Biochemist: Which surface of the target, a DUF2845 domain-containing protein from Atopomonas hussainii, does this nanobody cover?

Target: MKAIPLSLTLLAGLLMASQAHAMRCGSKLVNEGDLAFEVLERCGEPKSRDIVGYTLSYDQRREFKIEEWIYGPKSGVYYILNFEGTRLHRIETRRKQ

Starting nanobody: QVQLQESGGGLVQAGGSLRLSCAASGRISSSFIMAWFRQTPGKEREFVAAIKLSDGSTLYADSVKGRLTISRGNAKNTVSLQMNVLKPDDTAVYYCAAFPANRRSNLVYWGQGTQVTVSS

Predicted starting complex, target first:
Amino acid sequence: MKAIPLSLTLLAGLLMASQAHAMRCGSKLVNEGDLAFEVLERCGEPKSRDIVGYTLSYDQRREFKIEEWIYGPKSGVYYILNFEGTRLHRIETRRKQ
Amino acid sequence: QVQLQESGGGLVQAGGSLRLSCAASGRISSSFIMAWFRQTPGKEREFVAAIKLSDGSTLYADSVKGRLTISRGNAKNTVSLQMNVLKPDDTAVYYCAAFPANRRSNLVYWGQGTQVTVSS
Repeated sequence: MKAIPLSLTLLAGLLMASQAHAMRCGSKLVNEGDLAFEVLERCGEPKSRDIVGYTLSYDQRREFKIEEWIYGPKSGVYYILNFEGTRLHRIETRRKQ
Repeated sequence: QVQLQESGGGLVQAGGSLRLSCAASGRISSSFIMAWFRQTPGKEREFVAAIKLSDGSTLYADSVKGRLTISRGNAKNTVSLQMNVLKPDDTAVYYCAAFPANRRSNLVYWGQGTQVTVSS
């Protein structure tokens, strides 16, 4: 059999890597999906904490807060944590300039 | 649905001990996190302690470390809070809470609360 091996690149699909953001507080990490009380115990009080909105569940029977917490700067970066109810839904970063 | 029932509250003198219990029923699993919060009039609920039902790992508020211990109970989906060296500042309504392990879930289940009163 004299088959020339095909390049592995022929079957490569594009993989969209999702980036999970994390924030380090000392030796502990905070990740998206963590509970608000976990974040407070691991990282202490944020520099600022604001209610930035409210949302309703699909059945309109439950209301929960949307909160924004700011941490940092940590190594030149501010961390912006978006909570929906008691769950951390998004960590964004902004470089201190 | 998950239903939570607290028990064990009451009146105790400073320096004393109480053991609170919370039994969960309904669609609860070992992947849930169970926790105790407490509330005094005019204040927001304050985190006290939490335990992952799956592996027993715990987290405590700094104000209670060394005095309060959360543990999984003998009965399935039960947690308890052993409260030692109680102080008047520990007086509050204590609430059991349950959080699904699904990290995208905003669901939280609460019990009705049990009063703990610590007299000086």

Structural biologist: A patch of helix, strands and loops, mixing hydrophobic and charged side chains. All structures and outcomes here are computed, with nothing measured experimentally. Numbering runs sequentially along each chain, without an antibody scheme.

Biochemist: What does the nanobody mutation p.Val108Leu do?

Structural biologist: Val108, in the CDR3 loop, grazes target Thr86. The mutant is predicted to bind far more weakly than the start, our incumbent. It cannot be placed reliably; perhaps leucine lacks room.

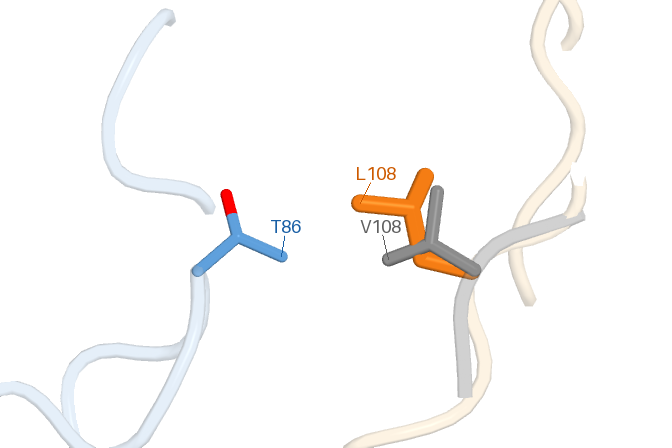
p.Val108Leu overlaid on the earlier pose near target Thr86, with the old side chain gray, the new orange and the target blue. Throughout, dashed lines are the polar contacts of just the one model drawn; only those that persist from model to model count as bonds in the text.

Biochemist: And p.Arg103Leu + p.Leu107Gln?

Structural biologist: In CDR3, Arg103 grips a target loop, hydrogen-bonding to the Glu32 backbone, resting on Gly33 and forming a salt bridge with Asp34. Leu107 brushes target Arg62. The mutant is far inferior by the score, with no dependable pose. Losing the charge may matter, but the mutations are confounded.

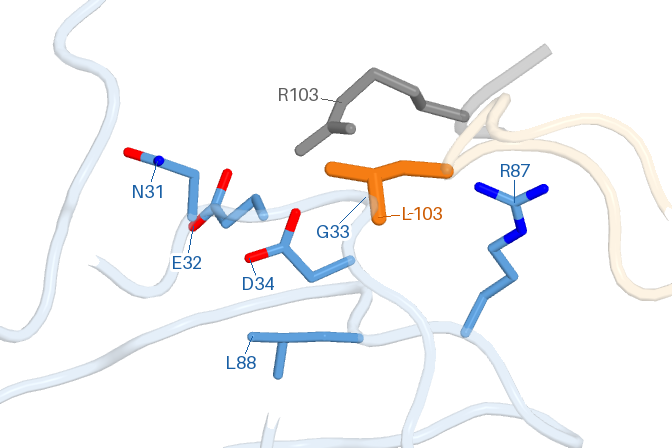
p.Arg103Leu overlaid on the earlier pose near target Glu32, Gly33 and Asp34.

Biochemist: What about p.Phe99Arg?

Structural biologist: CDR3's Phe99 lies against target Leu35, Phe37 and Thr86. Arginine is predicted to destabilize the complex greatly. No convincing pose emerges, plausibly because burying a charge against this largely hydrophobic patch is costly.

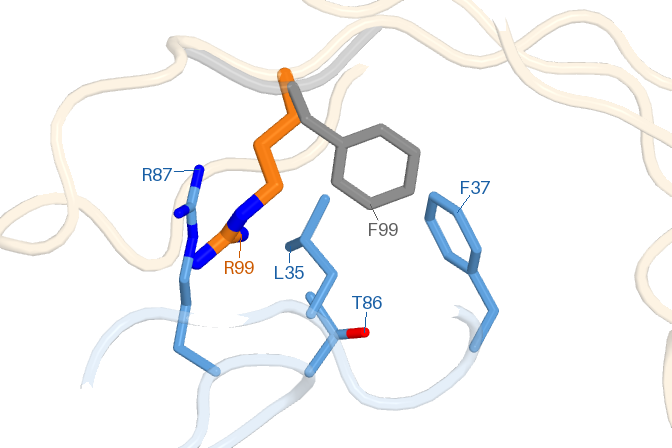
p.Phe99Arg overlaid on the earlier pose near target Leu35, Phe37 and Thr86.

Biochemist: And p.Asn106Ser?

Structural biologist: Asn106, in CDR3, touches target Phe64. The modelled interface improves, making this the incumbent. Serine keeps that contact and hydrogen-bonds to the backbone of target Glu84; its short side chain probably puts the hydroxyl at a suitable distance.

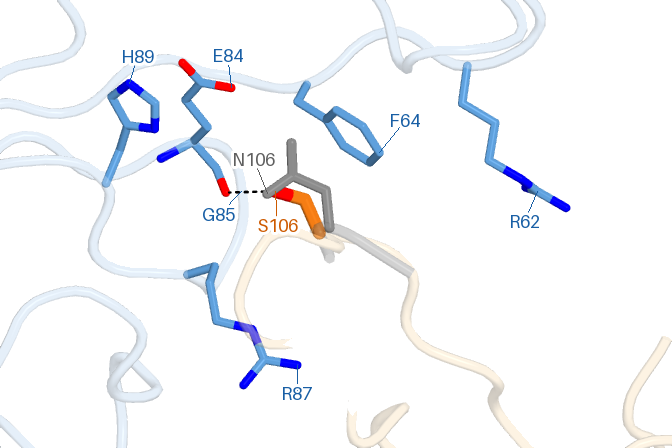
p.Asn106Ser with target Phe64 and Glu84.

Biochemist: How does p.Ser106Tyr + p.Val108Gly fare?

Structural biologist: Ser106 makes that backbone bond, and Val108 leans on target Thr86. The modelled interface deteriorates sharply. Tyrosine reaches target Thr55, Phe64 and Glu84 without the bond, glycine loses contact, and binder Asn102 loses its backbone bond to target Arg87. These losses apparently outweigh a new salt bridge from binder Glu44 to target Arg49.

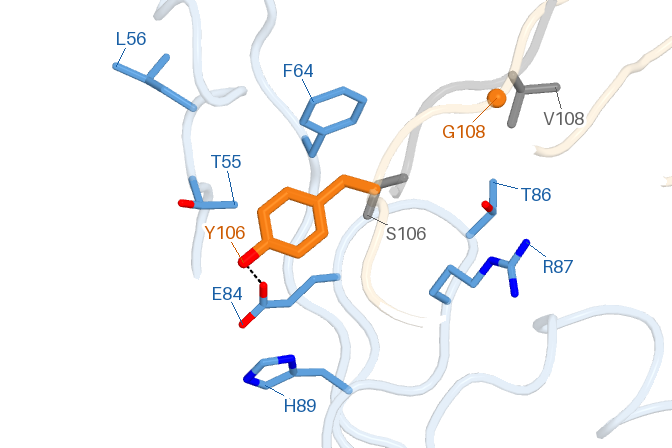
p.Ser106Tyr + p.Val108Gly with target Thr55, Phe64, Glu84 and Thr86.

Biochemist: And p.Ala50Gly + p.Ser105Phe?

Structural biologist: CDR2's Ala50 touches target Phe37, while the backbone of CDR3's Ser105 hydrogen-bonds to target Arg87. This mutant is predicted to bind much more weakly. Its placement is uncertain; either the lost methyl or the added ring could be responsible.

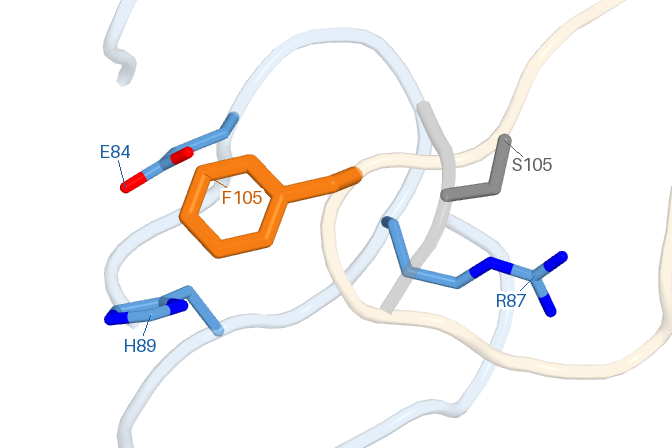
p.Ser105Phe overlaid on the earlier pose near target Glu84, Arg87 and His89.

Biochemist: What of p.Ala50Ile + p.Ser106Ala?

Structural biologist: Ala50 meets target Phe37, and Ser106 bonds to target Glu84. The pair is predicted to destabilize the complex severely, leaving no trustworthy pose. Isoleucine may crowd the ring, and alanine has no hydroxyl to offer.

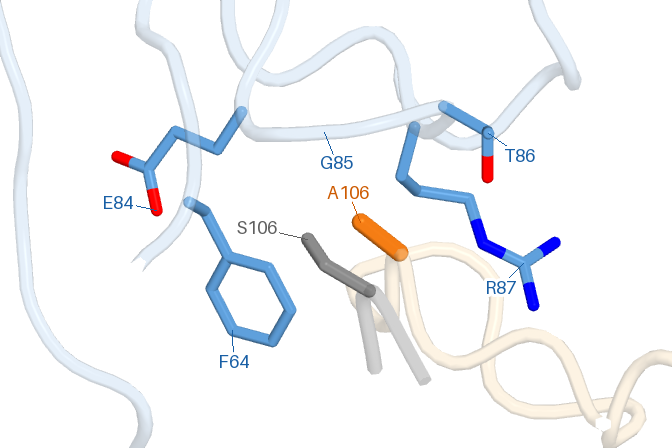
p.Ser106Ala overlaid on the earlier pose near target Phe64 and Glu84.

Biochemist: And p.Leu59Ile?

Structural biologist: CDR2's Leu59 covers the target's helical Phe37, Glu38 and Glu41. The mutant is inferior by the score. Isoleucine keeps those partners, and binder Ser106 gains a bond to target Glu84. Target Glu41 loses both its contact with binder Phe47 and its unfavorable proximity to binder Asp62. These mixed changes don't explain the result.

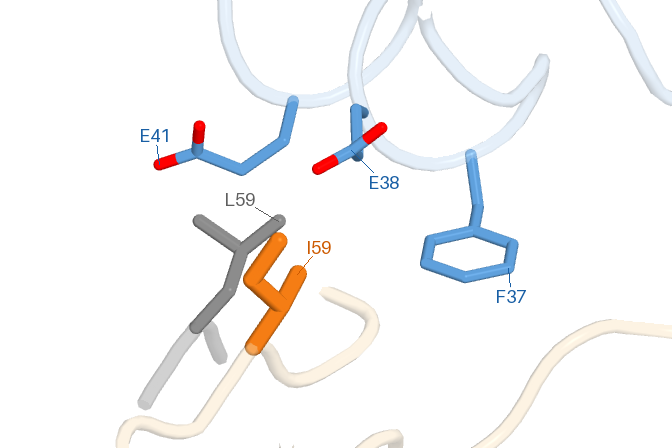
p.Leu59Ile with target Phe37, Glu38 and Glu41.

Biochemist: What does p.Ser106Val do?

Structural biologist: Ser106 touches target Phe64 and bonds to the Glu84 backbone. With valine, the nanobody is predicted to bind more weakly. Both residues are contacted but the hydrogen bond disappears, suggesting that packing cannot replace the hydroxyl.

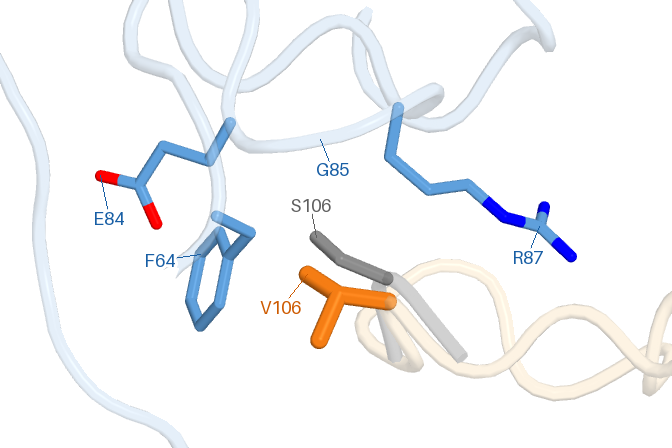
p.Ser106Val with target Phe64 and Glu84.

Biochemist: And p.Leu59Ile + p.Phe99Ile?

Structural biologist: Leu59 lies along the target helix, and Phe99 against target Leu35, Phe37 and Thr86. The mutant is predicted to bind more tightly and becomes the incumbent. Ile59 keeps its partners, Ile99 gives up only Thr86, and binder Glu44 gains a salt bridge with target Lys65. Since p.Leu59Ile alone is inferior, Ile99 seems to supply the benefit, at least alongside Ile59, perhaps by fitting more compactly.

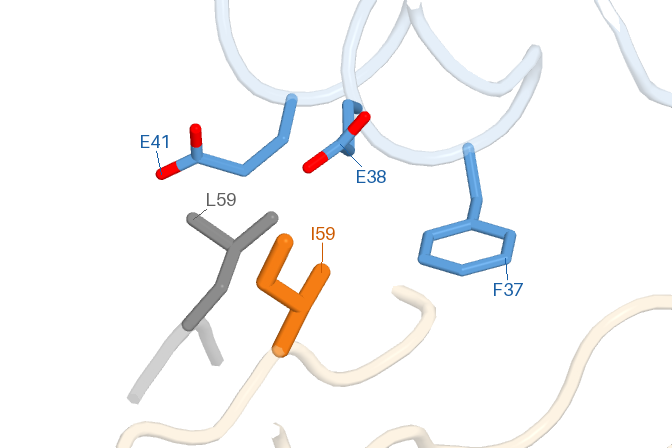
p.Leu59Ile with target Phe37, Glu38 and Glu41.

Biochemist: How about p.Arg103Lys + p.Ser105Arg?

Structural biologist: Arg103 holds the target loop, and Ser105's backbone bonds to target Arg87. By the score, the mutant is far inferior, and its pose is unresolved. Lysine may miss arginine's bonding geometry, or Arg105 may repel target Arg87.

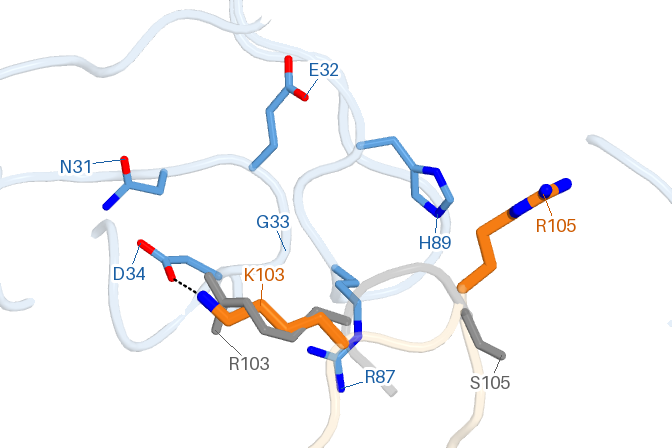
p.Arg103Lys + p.Ser105Arg with target Glu32, Asp34 and Arg87.

Biochemist: And p.Ile99Tyr + p.Ser106Asn?

Structural biologist: Ile99 touches target Leu35 and Phe37; Ser106 now bonds to target His89 as well as the Glu84 backbone. The modelled interface deteriorates greatly. Tyrosine adds target Thr86, asparagine trades serine's bonds for one to the Glu84 side chain, and binder Asn102 releases target Arg87. The disrupted bonding may be the cost, though neither mutation is isolated.

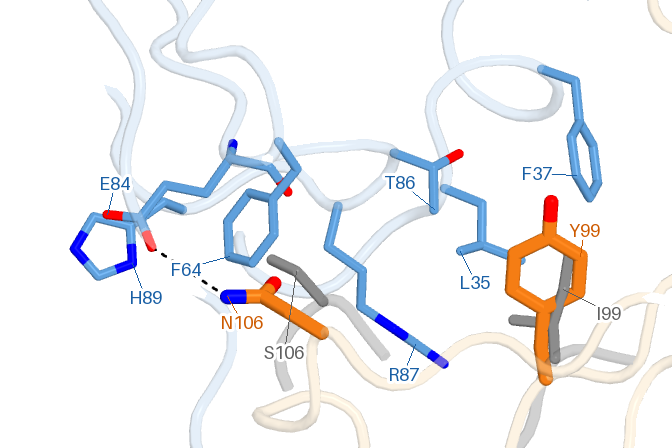
p.Ile99Tyr + p.Ser106Asn with target Leu35, Phe37, Phe64 and Glu84.

Biochemist: What about p.Ile59Val + p.Ser106Lys?

Structural biologist: Ile59 spans target Phe37, Glu38 and Glu41; Ser106 bonds to target Glu84 and His89. The mutant is predicted to bind far more weakly. Valine loses Glu38, and lysine swaps serine's bonds for a Glu84 salt bridge. Binder Ile99 and Leu107 lose target Phe37 and Arg62, respectively, suggesting a poorer fit that charge pairing cannot rescue.

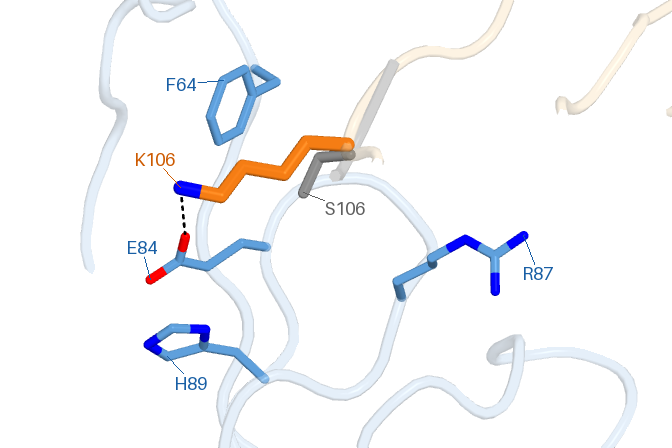
p.Ser106Lys with target Phe64, Glu84 and His89.

Biochemist: And p.Ser105Thr?

Structural biologist: Ser105 bonds to target Arg87. The mutant is about level by the score, so the incumbent stays. Threonine keeps that bond, presumably because it uses the binder's backbone, although binder Ser106 loses its bond to target His89.

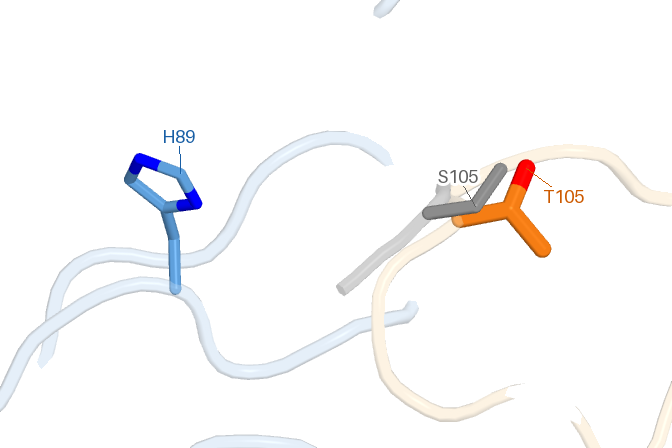
p.Ser105Thr with target His89.

Biochemist: How does p.Pro100Tyr + p.Arg103Asn fare?

Structural biologist: The backbone of CDR3's Pro100 bonds to target Arg87, while Arg103 pairs with target Asp34. These mutations are predicted to destabilize the complex greatly. No reliable arrangement appears; losing proline's rigidity or arginine's charge could each contribute.

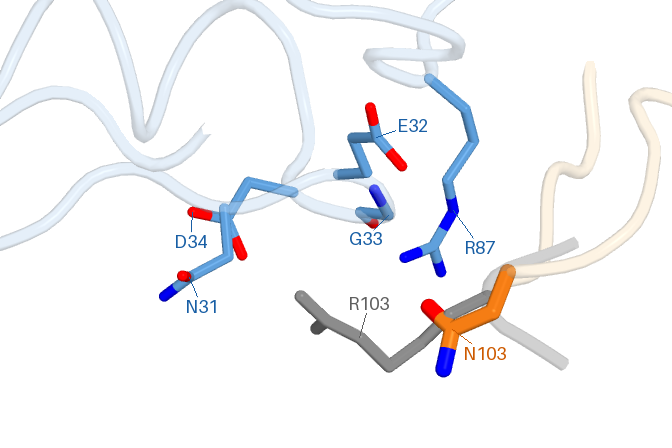
p.Arg103Asn with target Glu32, Gly33 and Asp34.

Biochemist: And p.Ile59Leu + p.Arg103Leu?

Structural biologist: Ile59 sits on the target helix, and Arg103 on the target's acidic loop. The mutant is far inferior by the score and has no credible pose. Earlier incumbents accommodate Leu59, so suspicion falls on losing arginine.

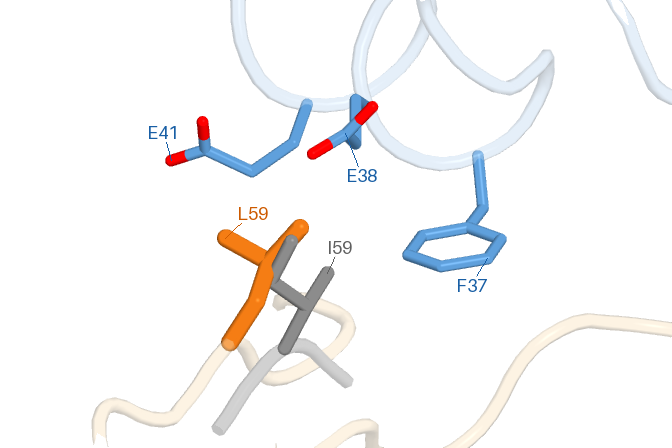
p.Ile59Leu with target Phe37, Glu38 and Glu41.

Biochemist: What of p.Ser57Arg + p.Leu107Lys?

Structural biologist: CDR2's Ser57 has no lasting target contact, and Leu107 rests against target Arg62. The pair is predicted to stabilize the complex and is carried forward. Arg57 also lacks a steady partner, Lys107 only skims target Phe64, and binder Ile59 loses target Glu38. Contacts don't explain the gain; longer-range attraction to acidic target residues is one possibility.

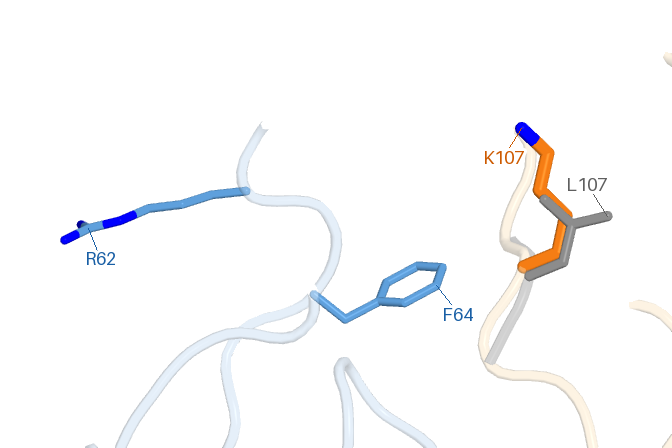
p.Leu107Lys with target Arg62 and Phe64.

Biochemist: And p.Arg103Ile?

Structural biologist: Arg103 still engages target Glu32, Gly33 and Asp34. The mutant is predicted to bind much more weakly and cannot be positioned with confidence. This isolates arginine's importance, probably because a hydrocarbon side chain supplies neither its hydrogen bond nor its salt bridge.

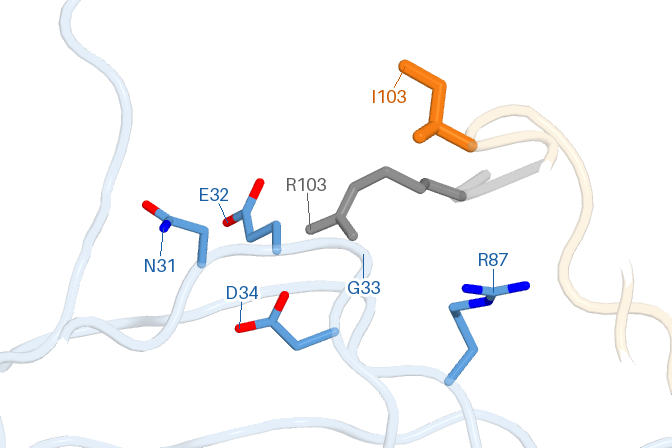
p.Arg103Ile overlaid on the earlier pose near target Glu32, Gly33 and Asp34.

Biochemist: Which design is best overall?

Structural biologist: The one carrying p.Ser57Arg + p.Leu59Ile + p.Phe99Ile + p.Asn106Ser + p.Leu107Lys. It is far superior to the start by the score, with a confidently predicted interface.

Final nanobody: QVQLQESGGGLVQAGGSLRLSCAASGRISSSFIMAWFRQTPGKEREFVAAIKLSDGRTIYADSVKGRLTISRGNAKNTVSLQMNVLKPDDTAVYYCAAIPANRRSSKVYWGQGTQVTVSS

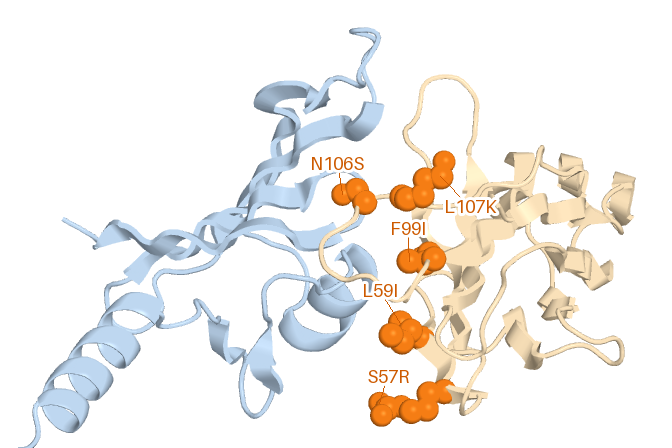
The final complex, with the target pale blue, the binder pale orange and side chains differing from the start as orange spheres.

Biochemist: So what does this target want from a binder?

Structural biologist: The predictions favor hydrophobic cover for target Phe37, here from the binder's framework Phe37 and Phe47, plus Ala50, Ile59 and Ile99. They favor arginine at binder position 103, against the acidic loop, and a small hydroxyl-bearing serine at 106, reaching the backbone of target Glu84. The backbones of binder Pro100, Asn102 and Ser105 hold target Arg87, with threonine tolerated at 105, while framework Glu44 pairs with target Lys65. Binder Arg57 and Lys107 are favored together, for uncertain reasons.

The predictions argue against replacing binder Arg103, putting arginine at 99, enlarging Val108 to leucine, or trading Ser106's backbone-directed bond for bulk or charge. Changes at 50 and large residues at 105 are also suspect, though seen only in combinations.